User: What surface does this helical minibinder cover on its target, a bacterial peptidase A2 domain-containing protein?

Target sequence: MCEAQKYSFVSGDAALGEASFSPYLPLTLVYQQSSVTATGLLDTGASVNVLPYLLGVELGYEWERQTTAVNLTGNLAQYEARAVLVQAFVGQFDPVQLVLAWTKATNVPLILGQVNFFMEFDVCFYRSQLQFEIRPKT

Starting binder: SKKERRIAELRSGIRFLKRPIRRQKAMKKKMRGRNQAHKQGIVKMYQDILAEVQRELAHVMAQ

Backbone model:
């Protein structure tokens, strides 16, 4: 039984007013014996998920042991990235696996993108109400 | 045990990774022209991480 779970947009910078509200999703990431609670930006314009450097370290990944290089675009293209596989817990839903591009960049959010977050979850944005809803696919 | 949980985790990851590889390849077959290179890059990334996870599973099973 998959029920949608509702979330509010989160205000970032009060100086920006309503423009600062963004759809940040709370989730727990798990790798081996480590778990970390985080918030991920739901970004339909991102081709892949992105994991900030320090969060990957906190999860227990070792940079030198990841061998799958990933080329990111935009402002992240100047940083190296390596793919990691992580288990994610979103709300009350069953856990899913996410492939994250673990970047050397430290000043970026956790980004949840098309491949594969939006392949695992359907999302409805009600931006005028500063709300969004999430449900797992099938 | 800790080893058994790790093996199960890695096997689950392998099953997971194979699904989007198949899905992305099917989408590539249906598409013509300009988006094909982008889809090939995503498939390559998933294939590479799949190989990495398979090597890790073999390593853990050999311990």

Expert: It covers strands bearing target A83, L85, Q97 and V99, loops around S47, T68 and V115, and a helix carrying M119 and E120. Every structure and effect described here comes from computational prediction, not measurement.

User: Call the best design so far the parent sequence. In the binder's first helix, G13 grazes target L85 and Q97, and P20 grazes target M119. Is G13E+P20M likely to strengthen binding?

Expert: Yes, likely, and both replacements enter the parent sequence. E13 rests against target L85, while M20 lightly touches N116, M119 and E120. Removing proline may steady the helix, but neither change is tested alone.

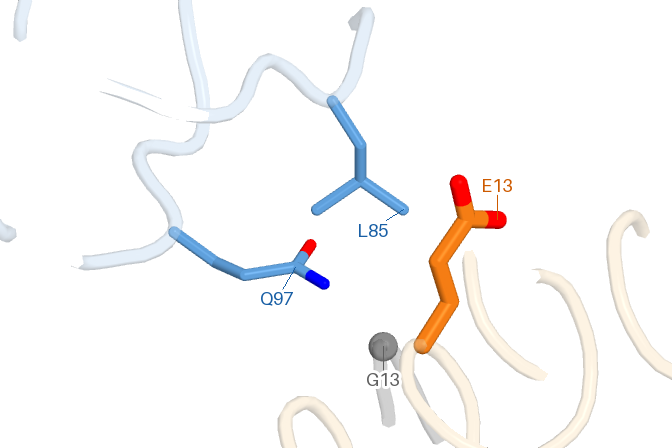
G13E beside target L85 and Q97, with the old side chain gray, the new one orange and target residues blue. These views use one predicted model apiece and draw its polar contacts as dashes; the description keeps to bonds found in a majority of the models.

User: Binder I49, in the second helix, lies against target T68, A83 and L85. I49F: keep or toss?

Expert: Keep; predicted binding improves greatly. F49 holds those contacts and adds target V84 and V99, so the larger ring probably fills this mostly nonpolar patch better.

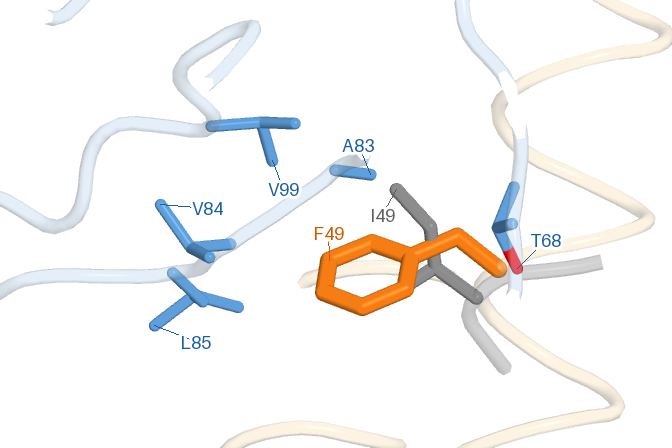
I49F among target T68, A83, V84, L85 and V99.

User: Binder L17 leans on target L85. What is the expected outcome of L17A?

Expert: Probably much diminished binding. A17 makes no lasting target contact, and binder R23, Q24 and H38 each lose some packing. Leucine's bulk may help seat the helices.

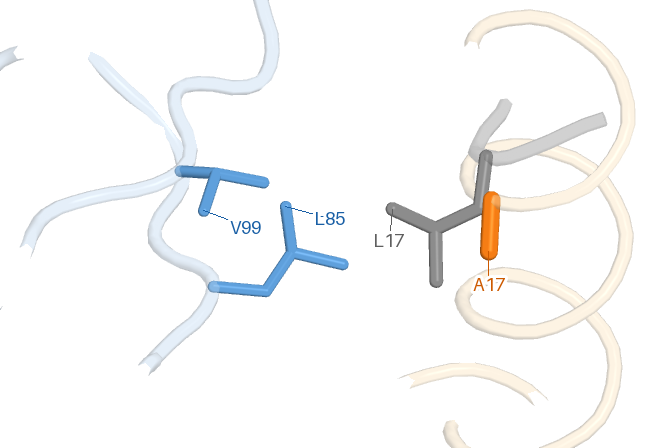
L17A near target L85 and V99.

User: Besides that leucine contact, binder E52 hydrogen-bonds to target T67 and T68. Does L17V+E52D retain less affinity than the parent sequence?

Expert: Yes, it is predicted to retain less. V17 loses target L85, and D52 still bonds to both threonines but misses the T67 backbone. Shorter reach at either position could be responsible.

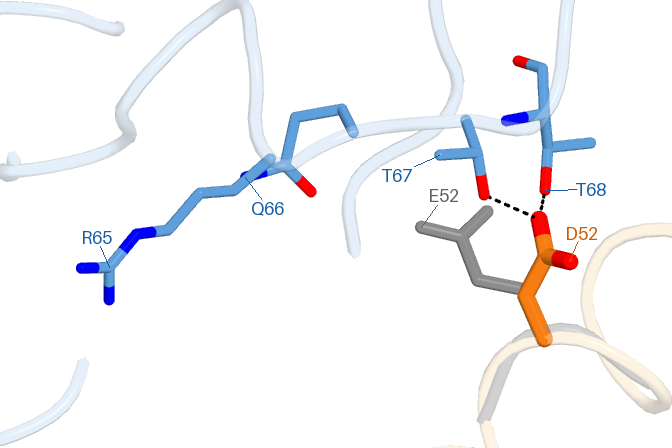
E52D beside target R65, Q66, T67 and T68.

User: Binder E13 touches target L85, while R23 contacts target M119 and K137 and forms a salt bridge with E120. Would E13Q+R23E make the binder better?

Expert: Probably not; it looks unchanged. Q13 still meets L85, and E23 still meets M119. Binder R19 picks up a salt bridge to E120, perhaps compensating.

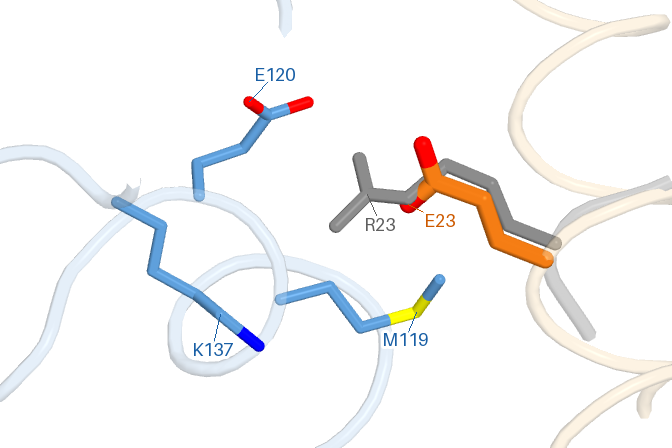
R23E near target M119, E120 and K137.

User: Is R23Y, at that same arginine, likely to strengthen binding?

Expert: No, probably neutral. Tyrosine lies against target M119 without the salt bridge or arginine's hydrogen bond to the M119 backbone, suggesting that both are dispensable.

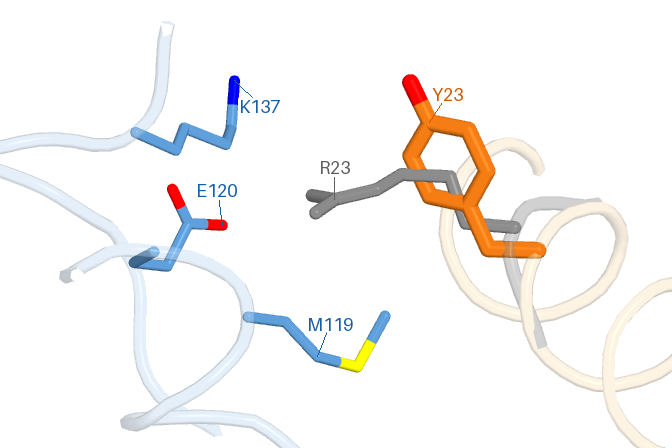
R23Y near target M119, E120 and K137.

User: Binder R19 has no stable target partner in the parent sequence, unlike R23. R19K+R23A: keep or toss?

Expert: Either; modelled binding is about the same, and the parent sequence stays. K19 finds no partner and A23 only brushes target M119, so this edge apparently contributes little.

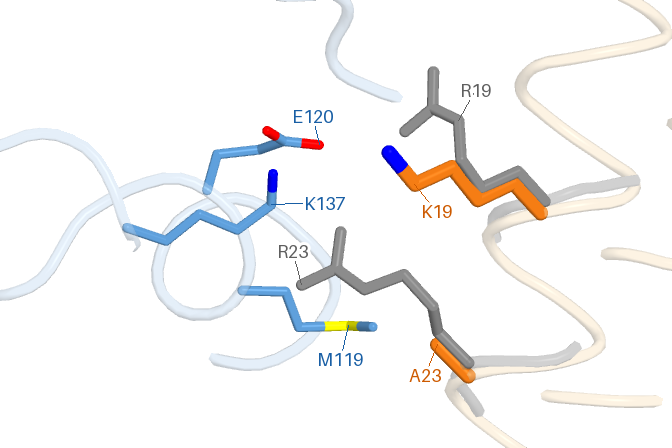
R19K+R23A with target M119, E120 and K137.

User: Binder Y46 sits against target V99 and V115. What is the expected outcome of Y46F?

Expert: Probably unchanged binding. F46 meets both valines, which suggests that the ring suffices without its hydroxyl.

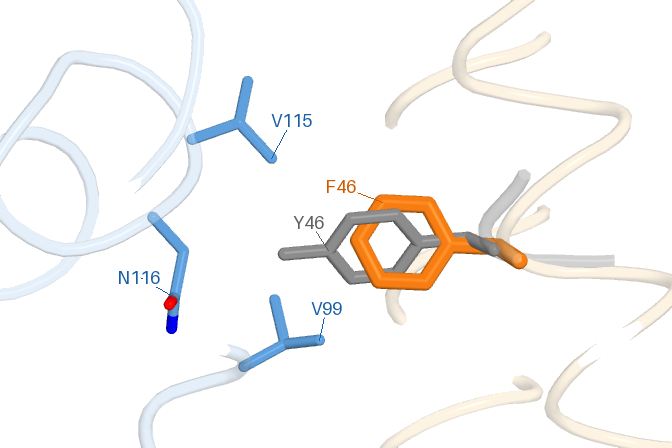
Y46F beside target V99, V115 and N116.

User: Binder S12 skims target Q97, and E52 grips the target's threonine loop. Does S12N+E52Q retain less affinity?

Expert: No, it is computed to retain about the same. N12 hydrogen-bonds to Q97, and Q52 preserves the bonds to T67 and T68, backbone included. Reach and hydrogen bonding may matter more than charge at position 52.

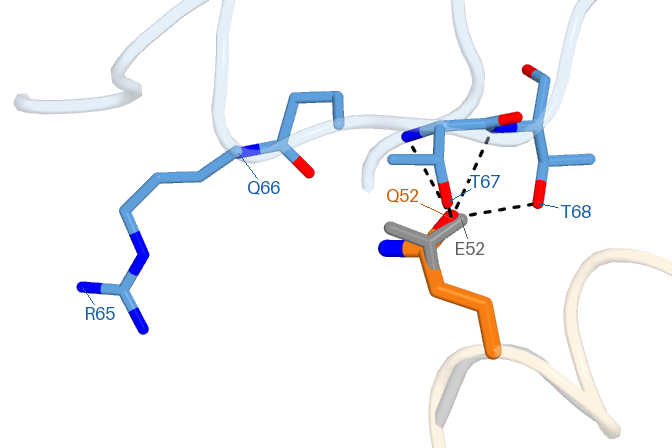
E52Q beside target R65, Q66, T67 and T68.

User: Binder F16 covers target L85, Q97 and V99, and Q24 meets target V115 and M119. Would F16N+Q24D make the binder better?

Expert: Probably not; it looks far worse. The binder cannot be placed reliably, so its new contacts are unknown. Losing an aromatic ring or putting a charge beside nonpolar residues could each be costly.

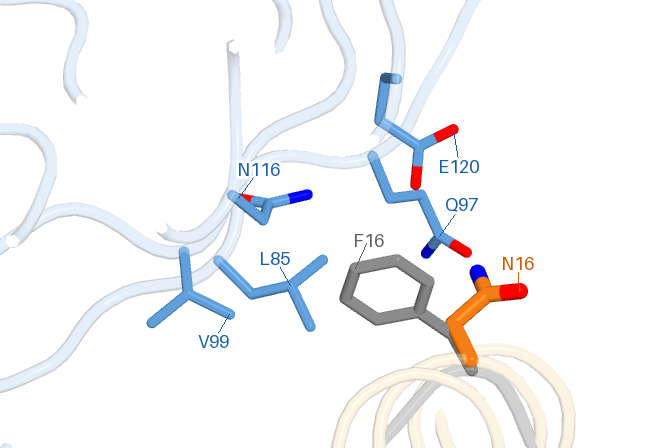
F16N laid onto the earlier design's pose, with target L85, Q97, V99, N116 and E120.

User: Binder M45 touches target V70, and F49 spans the patch around target L85. Is M45L+F49L likely to strengthen binding?

Expert: No, it probably weakens it. L45 makes only glancing contacts, and L49 loses target V84. The leucines may fit less snugly, though this round cannot apportion the loss.

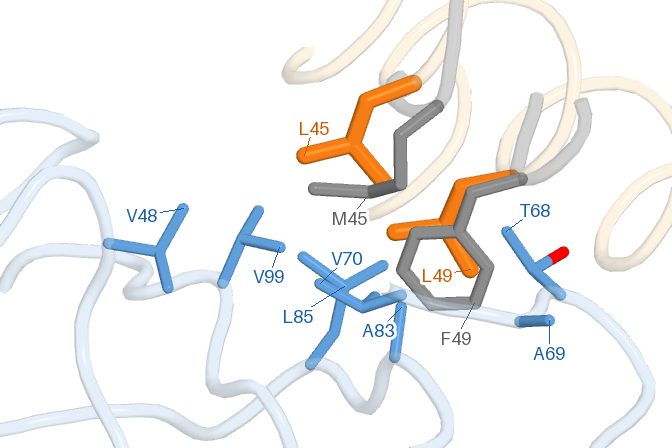
M45L+F49L among target V48, T68, A69, V70, A83, L85 and V99.

User: Binder D48 hydrogen-bonds through its backbone to target T68. D48T: keep or toss?

Expert: Either; predicted binding holds level, so D48 stays. T48 and binder M45 now both nestle against T68, possibly offsetting the lost bond.

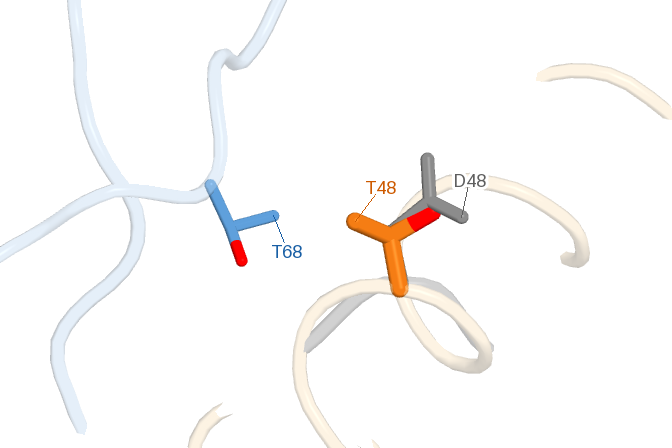
D48T beside target T68.

User: Back to binder Y46, on target V99 and V115. What is the expected outcome of Y46K?

Expert: Probably sharply diminished binding, with no dependable bound arrangement. Since phenylalanine is tolerated, the likely problem is trading a ring for a charged chain against two valines.

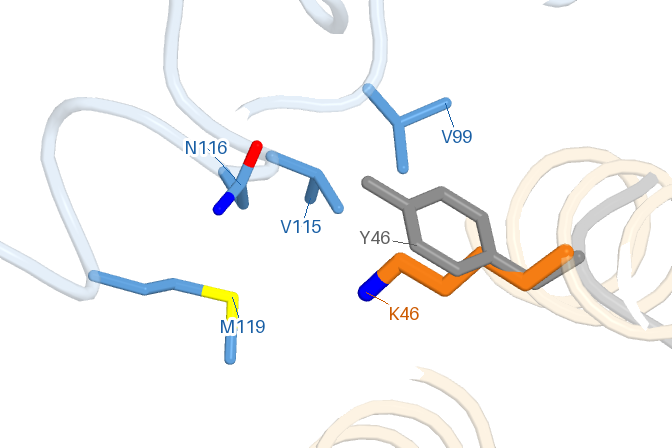
Y46K laid onto the earlier design's pose, with target V99, V115, N116 and M119.

User: Binder S12 skims target Q97, while H38 touches and hydrogen-bonds to target S47. Does S12L+H38T retain less affinity?

Expert: Yes, it is expected to retain less. L12 still only skims Q97, and T38 loses S47. Threonine may be too short, although L12 could also contribute.

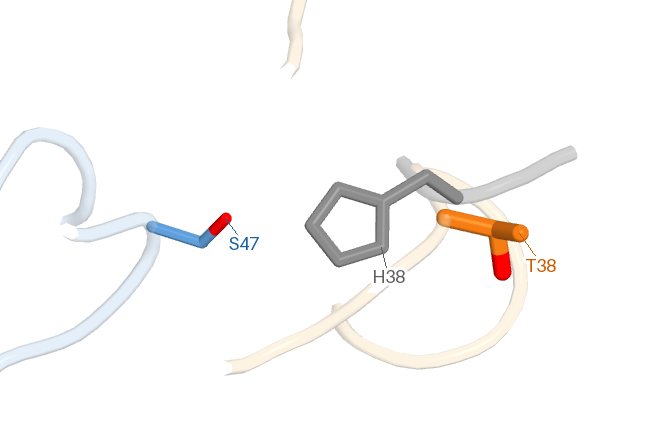
H38T near target S47.

User: Binder E13 rests on target L85, and K39 brushes target Q114 and V115. Would E13G+K39M make the binder better?

Expert: Probably, yes, and this becomes the parent sequence. The restored G13 grazes L85 and Q97, M39 brushes V115, and binder S12 gains a hydrogen bond to Q97. These contacts do not clearly explain the gain. Binder L17 even loses L85, so that contact alone is unlikely to explain the cost of L17A.

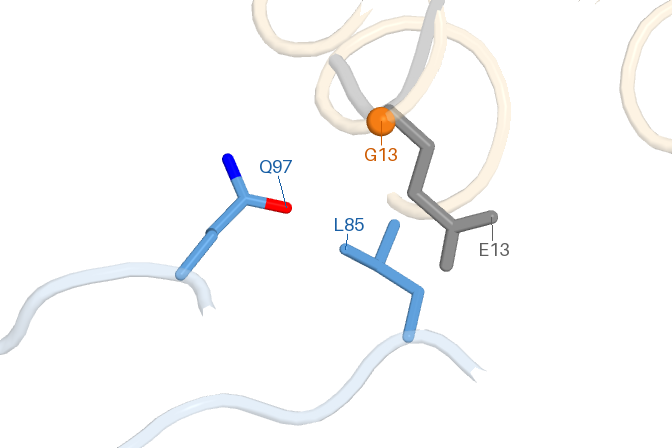
E13G beside target L85 and Q97.

User: Binder M20 now lies against target N116 and M119, while E52 bonds to target T67 and T68. Is M20R+E52L likely to strengthen binding?

Expert: No, it probably weakens it severely, and no trustworthy placement emerges. Leucine's side chain cannot hydrogen-bond to the loop, and arginine may suit methionine's site poorly; either could be the cause.

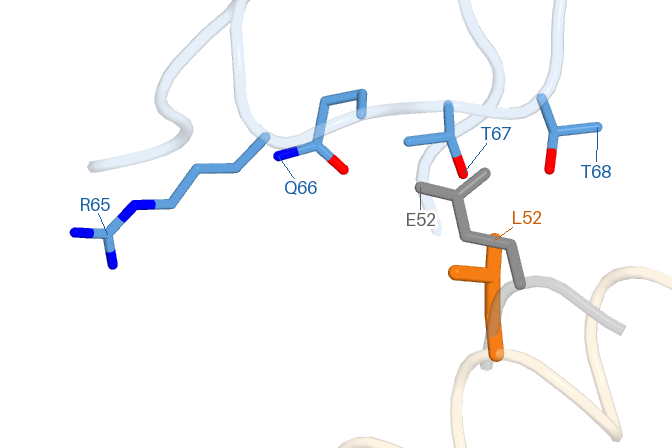
E52L with target R65, Q66, T67 and T68.

User: Binder F49 covers target T68, A83, V84, L85 and V99, and E56 forms a salt bridge with target R65. F49K+E56Y: keep or toss?

Expert: Either; computed binding is similar, and the parent sequence stands. K49 still lies along T68, A83 and L85 and hydrogen-bonds to target Q66, T68 and the A83 backbone, while Y56 hydrogen-bonds to R65. Lysine's carbon chain and polar bonds may substitute for the ring, or Y56 may mask a loss.

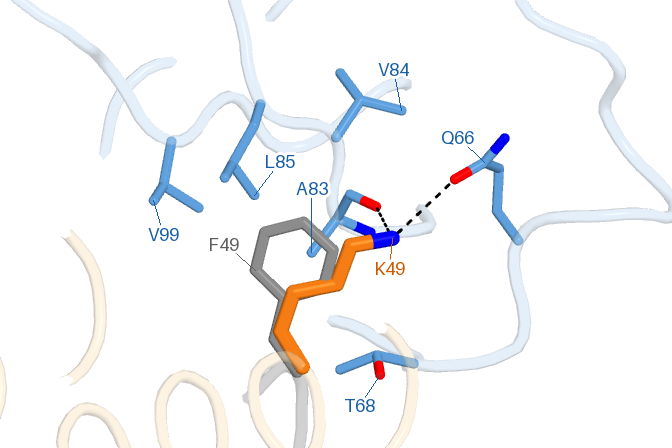
F49K among target Q66, T68, A83, V84, L85 and V99.

User: With binder D48 bonded to target T68 and F49 on that same patch, what is the expected outcome of D48T+F49D?

Expert: Probably far weaker binding, with no reliable model of the complex. D48T alone is neutral in an earlier round, which points to F49D. Aspartate likely brings charge onto the patch without lysine's reach or nonpolar stem.

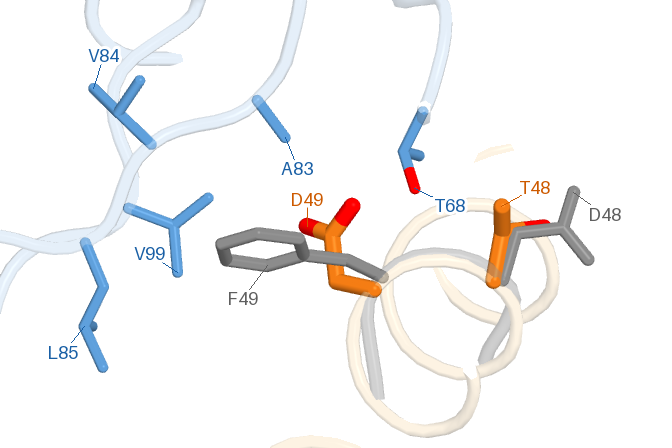
D48T+F49D laid onto the earlier design's pose, with target T68, A83, V84, L85 and V99.

User: Which design ranks highest overall?

Expert: The one differing from the start by P20M+K39M+I49F. It is predicted to bind far better, with a confidently modelled interface.

Its sequence: SKKERRIAELRSGIRFLKRMIRRQKAMKKKMRGRNQAHMQGIVKMYQDFLAEVQRELAHVMAQ

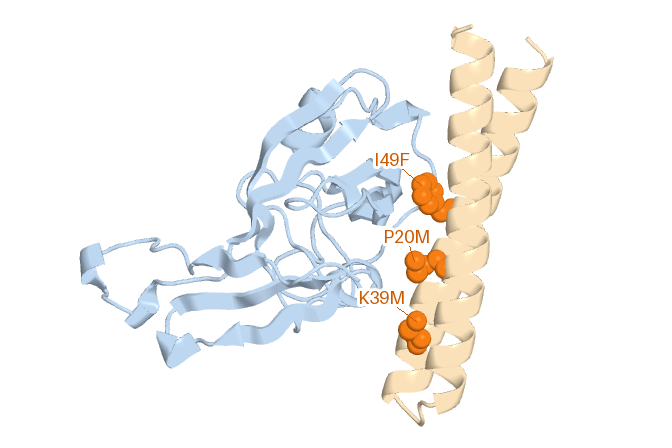
The final complex, with the target pale blue, the binder pale orange and side chains that differ from the start as orange spheres.

User: What does this target want from a binder?

Expert: The predictions favor an aromatic core of binder F16, Y46 or F46, and F49 over target L85, V99 and V115, with F49 the clearest single gain. They also favor leucine at binder position 17, and a long hydrogen-bonding glutamate or glutamine at 52 for target T67 and T68. Binder M20, H38, M39 and M45 look worth retaining, though their evidence comes from paired replacements. Positions 19, 23 and 48 tolerate the changes tried.

The predictions argue against shrinking binder L17, placing lysine at 46 or placing aspartate at 49. Less certainly, they disfavor losing the ring at 16, and shortening the side chain at 52 or making it nonpolar.